Scientist: The starting design is a 69-residue, three-helix minibinder against a nitroreductase/quinone reductase family protein from Mycobacterium sp.

The target sequence is: MDADPANVHPLVLFAVRRIINPVERAMLLSRLHRFAGSSTLMLLTYTGRKSGQRFTVPVGYRQDGNTLASFTPFAWSKNLHGDADVEVILRGEQRRGTATVVTDPELVAPALATYLEGNSGDARFFKVRLDGTQHPNLDDVAAVAPHTAMITIRLEQ

The starting binder is: MSDKEKAREEIDEIYDRLKEANEKDSKKVVEEALEELFKIFEKYKISPEDHMEFLIEFLFRVQQVLAEE

Backbone model:
Amino acid sequence: MDADPANVHPLVLFAVRRIINPVERAMLLSRLHRFAGSSTLMLLTYTGRKSGQRFTVPVGYRQDGNTLASFTPFAWSKNLHGDADVEVILRGEQRRGTATVVTDPELVAPALATYLEGNSGDARFFKVRLDGTQHPNLDDVAAVAPHTAMITIRLEQ
Amino acid sequence: MSDKEKAREEIDEIYDRLKEANEKDSKKVVEEALEELFKIFEKYKISPEDHMEFLIEFLFRVQQVLAEE
């Protein structure tokens, strides 16, 4: 019924339980679960290449037909090199797919700019200023692209 | 620059440190980061409504920091 604690990293849940009062904690966890059903966030589950364990991360996404694109500046994306099998919770539905990673800044920069045009609320996370309310600053995009991975997921039909 | 914008800039510094930390003691990292976040809320007198917004975004991003190879 509620968000499965397995959808929230155990160490995050531990910190939340120790620092945040019970009422605020319940509201927070409920909202994190609601985001998994949203049109802008999905839960991505992958297998750790070193441990063999499964990990779930919440990521923003853009869908184009049967392909999802997502971006992260964090190292966990290294687990997706080499056509990794993944699962996603996409708008409340569990889907399977194959993920690949693109790191070439010449490819990442224009894709990230397009993504942020449609997902401008994520711009701050990537250290990209907005020119106006929805237009990513292209100099900032170019600056962060070398340190940003683009994840492409082809969904199983 | 508004207090909320100043808070966002300081919160962004937490993300920078999390990205660079790459430490084995992820429990300590998460606890310290969350404590720092609440200090920023107090420093800039961030409204309770905005607490929830910032907390959700912050914990969402921390889960990516904790994701392992």

How does it sit?

Colleague: All structures and binding effects here are computed; none are measured. Binder helix 1 forms salt bridges with target Arg124 and Lys127, while helix 2 lies against target Ala15, Ile19 and Ile20. Helix 3 runs past target Leu28, Leu41, Pro58 and Phe74, and the tail reaches target Tyr46, Lys50 and Asn79. Each candidate is compared with the parent, the best design so far.

Scientist: Binder Glu68 rests on target Phe55 and hydrogen-bonds through its backbone to Tyr46 and Asn79. With Glu68Val, is the binder predicted to become less sticky?

Colleague: No, about equally sticky, so the parent stays. Valine keeps only the Asn79 bond, suggesting that the glutamate side chain adds little.

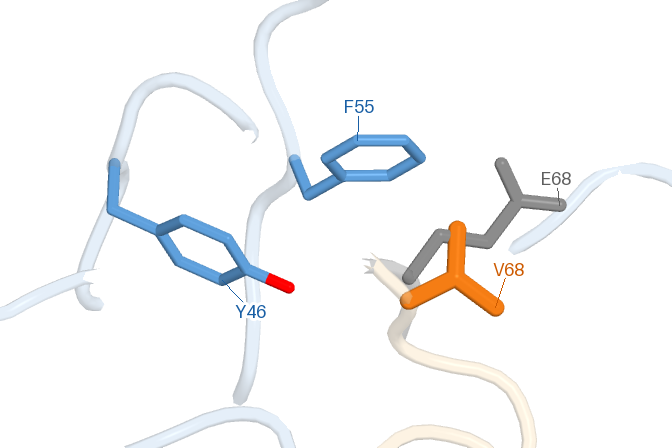
Glu68Val beside target Tyr46 and Phe55, with the old side chain gray, the new one orange and target residues blue. The close-ups each come from a single predicted structure, whose polar contacts are dashed; the description keeps to bonds found in a majority of the models.

Scientist: Binder Lys19 touches target Phe74, Ile56 meets Leu28, Arg31 and Phe35, Phe60 meets Leu41 and Pro58, and Arg61 lies by Phe125 and the like-charged Arg124. Would Lys19His + Ile56Lys + Phe60Ser + Arg61Glu be a predicted gain or loss?

Colleague: A loss, and no reliable placement emerges. Putting charged or polar groups against hydrophobic surface may be responsible, but no replacement is isolated.

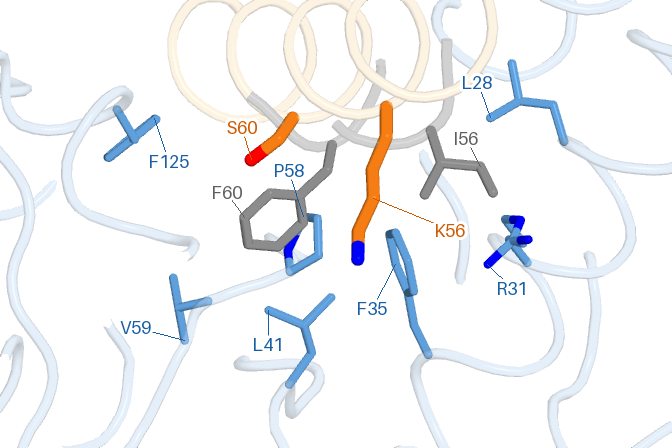
Ile56Lys and Phe60Ser with target Leu28, Arg31, Phe35, Leu41 and Pro58.

Scientist: Binder Leu34 nestles against target Ala15, Ile19 and Ile20. With Leu34Val, would predicted binding suffer?

Colleague: No, it would hold steady, and the parent stays. Valine reaches only Ile19, though new contacts elsewhere, including binder Val62 with target Val12, may compensate.

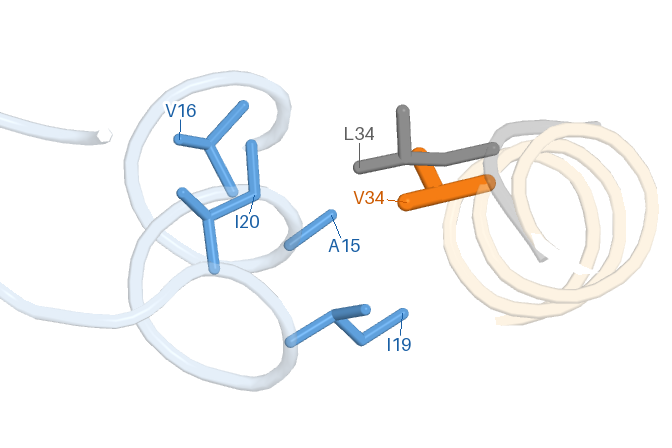
Leu34Val with target Ala15, Val16, Ile19 and Ile20.

Scientist: Binder Asp16 forms a salt bridge with target Lys127. True or false: Asp16Val is predicted to outperform the parent.

Colleague: False, the two would roughly tie. Valine finds no lasting partner, so that bridge looks dispensable, perhaps because water competes for exposed charges.

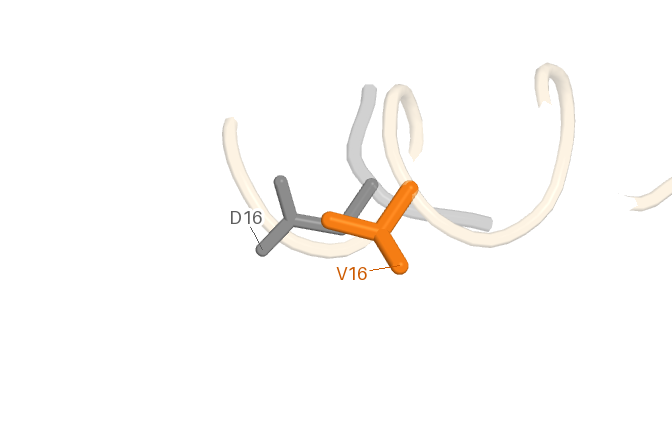
Asp16Val, with the old binder laid onto the new pose and no target residue near enough to draw.

Scientist: Binder Lys19 and Val65 touch target Phe74, Leu55 meets Ile20 and Leu28, and Glu68 has its tail contacts. With Lys19Ser + Leu55Phe + Val65Lys + Glu68Leu, would the modelled complex be more or less stable?

Colleague: About equally stable, so nothing carries forward. In the binder, Ser19 only grazes target Phe74, Lys65 still leans on it, and Phe55 moves to target Ala15 and Val16. Leu68 keeps the glutamate's contacts, as expected for bonds made by the backbone.

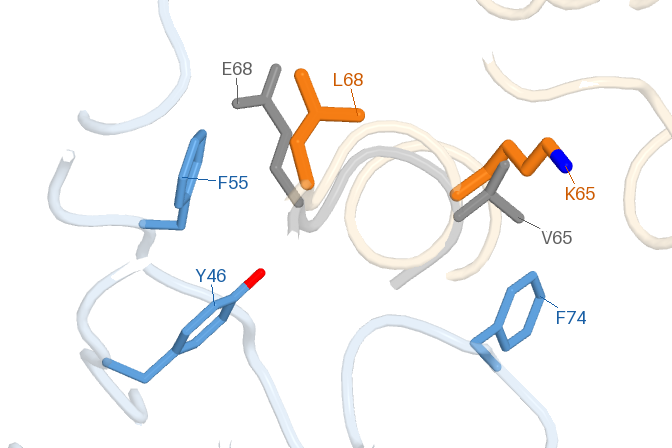
Glu68Leu and Val65Lys with target Tyr46, Phe55 and Phe74.

Scientist: Binder Glu35 grazes target Ile19, Phe38 covers Ile19 and Ile20, Ala67 meets Tyr46 and Trp76, and Glu68 bonds to Tyr46 and Asn79. Does Glu35Asp + Phe38Leu + Ala67Phe + Glu68His make the binder less sticky in the prediction?

Colleague: Yes, less sticky, with no dependable pose. A ring replacing little Ala67 could crowd the target's aromatics, though the other replacements could also be responsible.

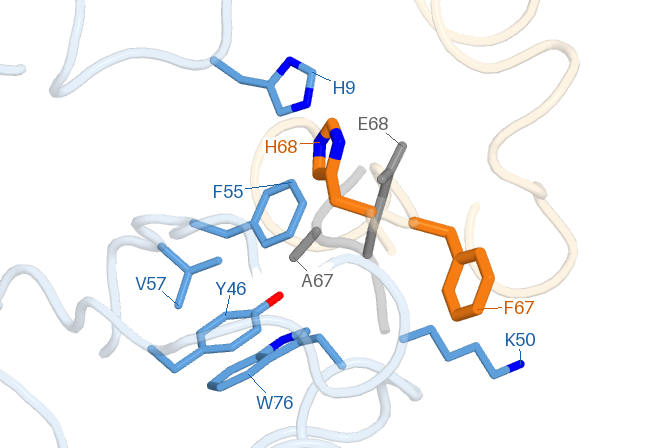
Ala67Phe and Glu68His laid onto the parent's pose, near target Tyr46, Phe55 and Trp76.

Scientist: Binder Glu57 makes a salt bridge with target Arg124. Would Glu57Ala be a computed gain or loss?

Colleague: Neither, and the parent stays. Alanine makes no consistent contact, but binder Arg61 also leaves the vicinity of target Arg124, so reduced repulsion may offset the lost attraction.

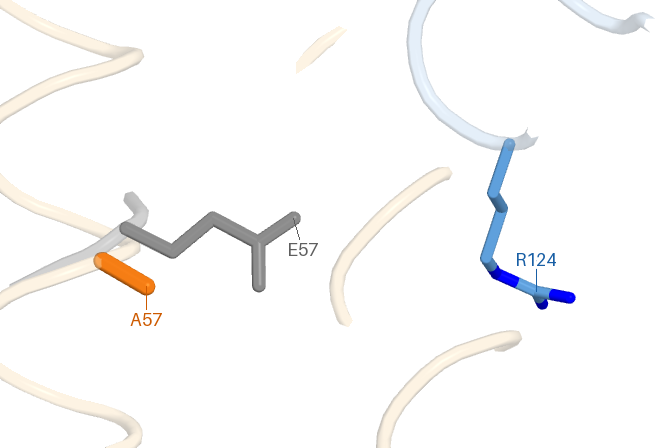
Edit Glu57Ala with target Arg124.

Scientist: Binder Met52 lies across target Glu24, Met27, Leu28 and Arg31. With Met52Ser, would predicted binding suffer?

Colleague: No, it would hold steady, leaving the parent in place. Serine hydrogen-bonds to target Arg31, and binder His51 to target Glu24. This partly polar patch seems to accept hydrogen bonds in place of packing.

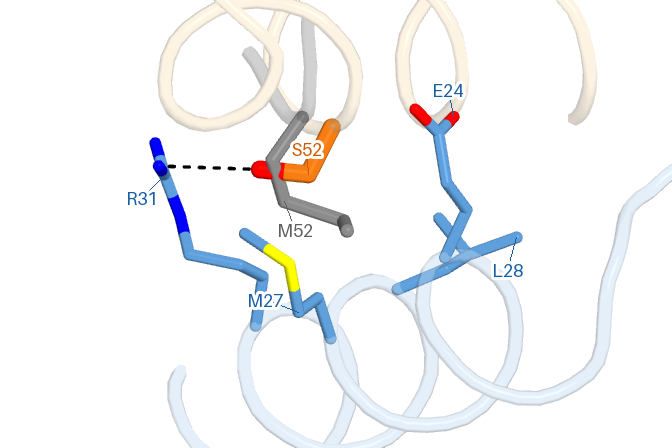
Met52Ser with target Glu24, Met27, Leu28 and Arg31.

Scientist: Binder Phe60, in helix 3, presses on target Leu41 and Pro58. True or false: Phe60Val is predicted to outperform the parent.

Colleague: True, by a wide margin, and it becomes the parent. Valine keeps both partners, while binder Tyr15 gains target Phe125 and binder Ala67 gains target Val57. Binder Arg61 also loses its closeness to target Arg124. A compact hydrophobic group probably seats the helix better than the bulky ring.

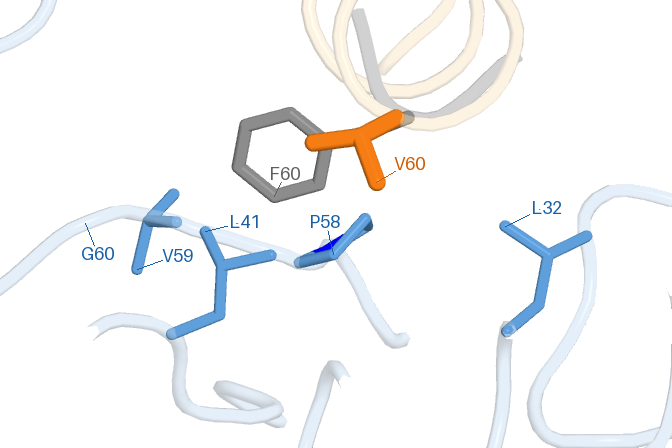
Phe60Val with target Leu32, Leu41, Pro58 and Val59.

Scientist: Binder Leu55 touches target Ile20 and Leu28. With Leu55Val, would the modelled complex be more or less stable?

Colleague: Less stable. Valine keeps Leu28 but loses Ile20. Since phenylalanine was tolerated here in a combination, the position probably needs hydrophobic reach.

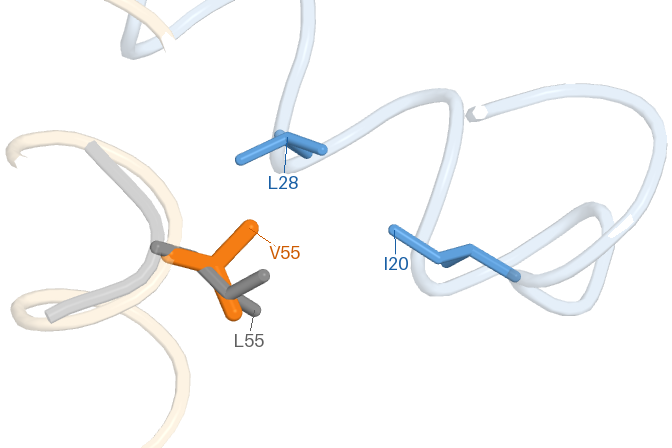
Leu55Val with target Ile20 and Leu28.

Scientist: Binder Arg8 lies against target Arg124, positive beside positive. With Arg8Val, is the binder predicted to become less sticky?

Colleague: No, about equally sticky, so Arg8 stays. Valine still touches Arg124, and the repulsion apparently costs little.

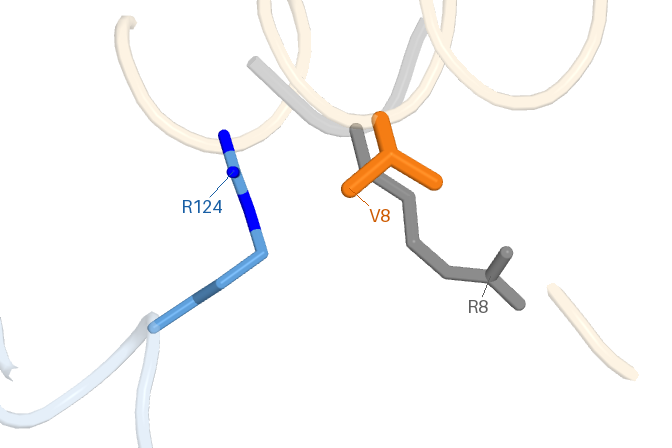
Arg8Val with target Arg124.

Scientist: Binder Leu66 rests on target His9 and Leu11. Would Leu66Gln be a predicted gain or loss?

Colleague: A loss. Glutamine holds neither partner, and binder Tyr15 loses target Phe125. Binder Gln64 gains hydrogen bonds, but these apparently cannot make up for the lost nonpolar packing.

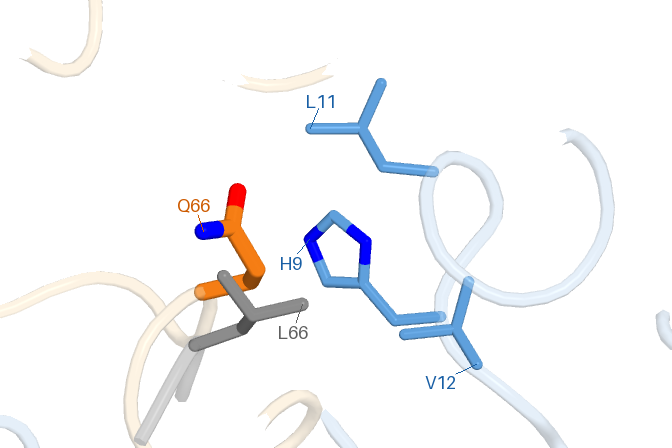
Leu66Gln with target His9, Leu11 and Val12.

Scientist: Binder Glu31 bridges to target Arg18 and lies along Phe14, Ala15 and Ile19. With Glu31Asp, would predicted binding suffer?

Colleague: Yes, it would suffer. Aspartate keeps the salt bridge but otherwise touches only Phe14, and binder Leu34 loses target Val16 and Ile19. Glutamate's extra length seems to supply packing that charge alone cannot.

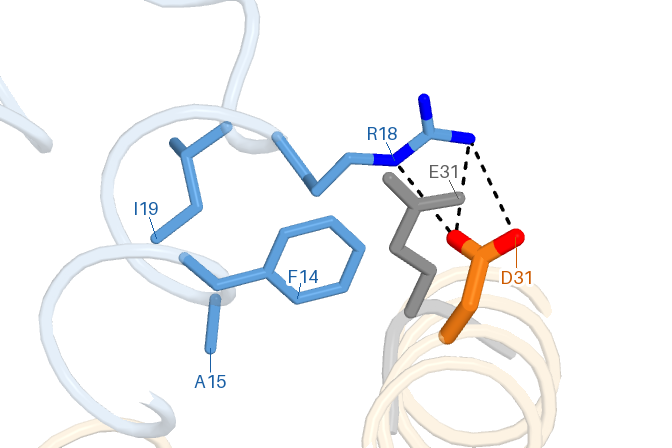
Glu31Asp with target Phe14, Ala15, Arg18 and Ile19.

Scientist: Binder Arg61, in helix 3, leans on target Phe125. True or false: Arg61Pro is predicted to outperform the parent.

Colleague: True, by a large margin, making it the new parent. Proline touches both target Phe74 and Phe125. Binder Lys19 gains target Pro73 and a hydrogen bond to the backbone of Phe125, and binder Glu5 bridges to target Arg124. Proline often disrupts helices, but here its ring probably suits the aromatic pair.

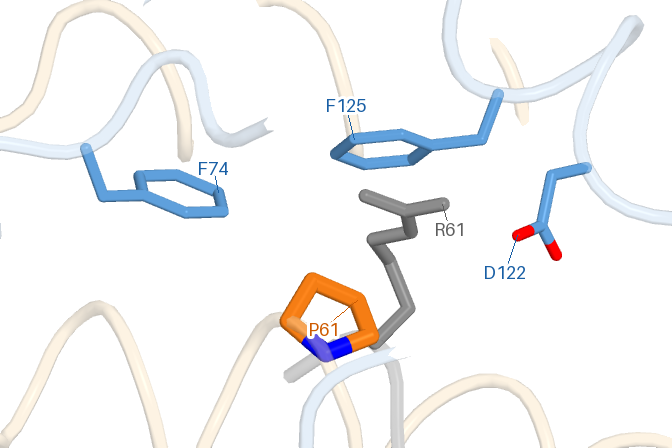
Arg61Pro with target Phe74, Asp122 and Phe125.

Scientist: Binder Glu5 has that bridge, Arg8 touches target Arg124, Glu9 skims it, and Lys19 holds target Pro73, Phe74 and Phe125. With Glu5Tyr + Arg8Glu + Glu9Tyr + Lys19Leu, would the modelled complex be more or less stable?

Colleague: Much less stable, and the pose shifts. The first three positions make no lasting contact, Leu19 keeps only packing with target Phe125, and binder Pro61 loses target Phe74. Losing lysine's hydrogen bond may contribute, but the replacements cannot be separated.

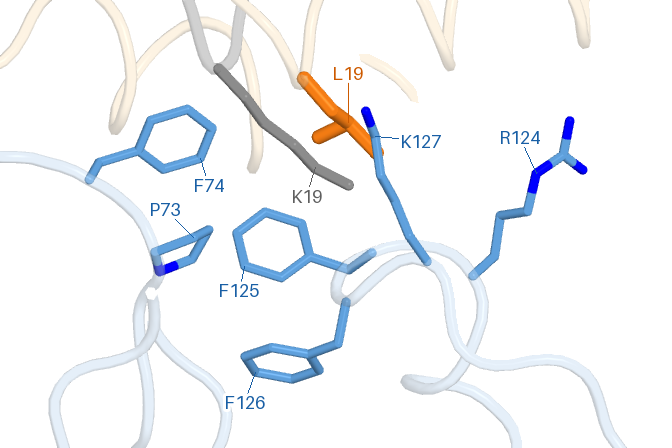
Lys19Leu with target Pro73, Phe74, Arg124 and Phe125.

Scientist: Binder Leu18, Glu23 and Pro48 just brush target Phe74, Lys50 and Glu24, respectively. Binder Gln64 sits against target Val57, Phe74 and Trp76, hydrogen-bonding to Thr72, Trp76 and the Pro58 backbone. Is Leu18Tyr + Glu23Gln + Pro48Arg + Gln64Tyr predicted to be less sticky?

Colleague: Yes, far less sticky, with no trustworthy pose. Tyrosine probably cannot fit glutamine's niche or reproduce its bonds, though this candidate does not isolate that replacement.

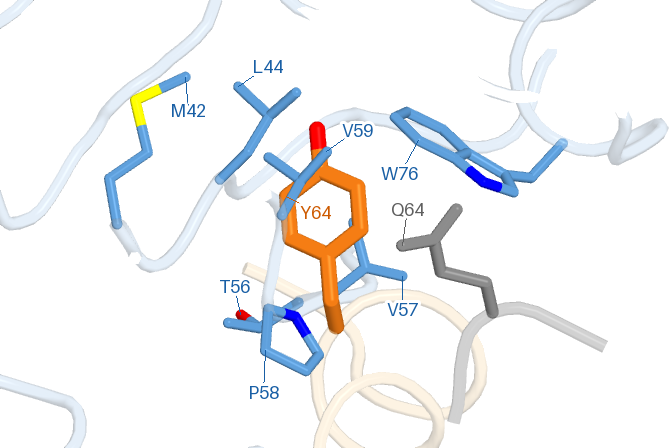
Gln64Tyr laid onto the parent's pose, near target Val57, Pro58, Val59 and Trp76.

Scientist: Binder Ile11 and Lys24 have no regular target partners, Val62 grazes target Val12, and Glu68 touches target Phe55 while bonding to Tyr46 and Asn79. Would Ile11Leu + Lys24Glu + Val62Ala + Glu68Gly be a predicted gain or loss?

Colleague: A gain, so it becomes the parent. Binder Leu11, Glu24 and Ala62 make no persistent contact, while Gly68 keeps both backbone bonds and gives up target Phe55. The contacts do not explain the improvement or single out a replacement.

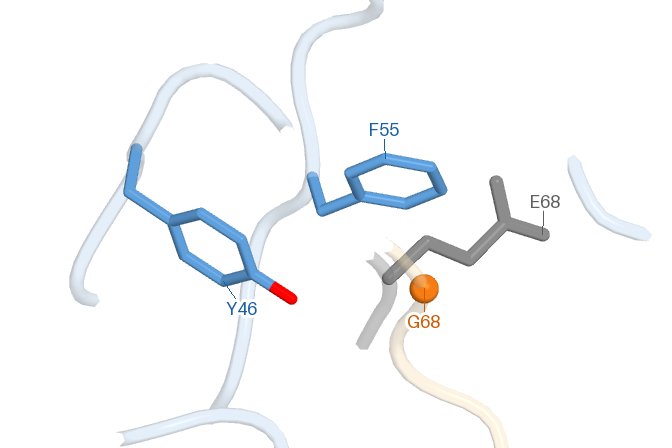
Glu68Gly with target Tyr46 and Phe55.

Scientist: Which design comes out best overall?

Colleague: That one, carrying Ile11Leu + Lys24Glu + Phe60Val + Arg61Pro + Val62Ala + Glu68Gly. It is predicted to bind far better than the start, with a confidently modelled interface.

Its sequence is: MSDKEKAREELDEIYDRLKEANEEDSKKVVEEALEELFKIFEKYKISPEDHMEFLIEFLVPAQQVLAGE

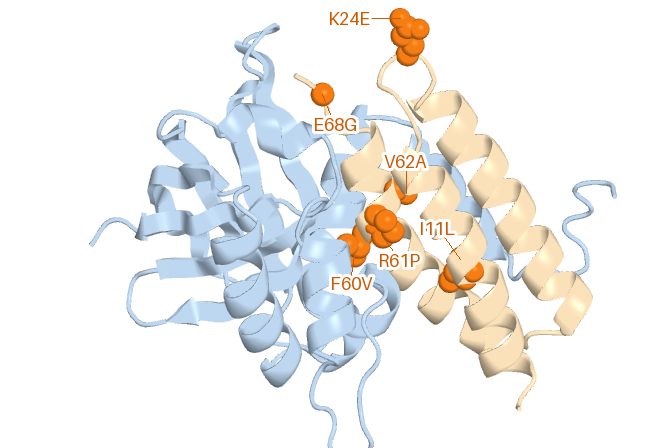
The whole final complex, with the target pale blue, the binder pale orange and side chains that differ from the start as orange spheres.

Scientist: So what does this target want from a binder?

Colleague: The predictions favor a close fit along binder helix 3, above all compact, nonpolar Val60 against target Leu41 and Pro58, and Pro61 against target Phe74 and Phe125. Around them, the best design keeps hydrophobic Ile56 and Leu59 on target Leu32 and its neighbors, Gln64 bonded to target Thr72, Trp76 and Pro58, and Tyr15 and Lys19 on target Phe125. Binder position 68 seems to need mainly its backbone, and the salt bridges from binder Asp16 and Glu57 each look expendable.

The predictions argue against shortening binder Leu55 or Glu31, making Leu66 polar, or keeping a bulky ring at 60. Less certainly, since the evidence comes from combinations, they disfavor aromatics at binder positions 64 and 67 and charged or polar groups at 56 and 60.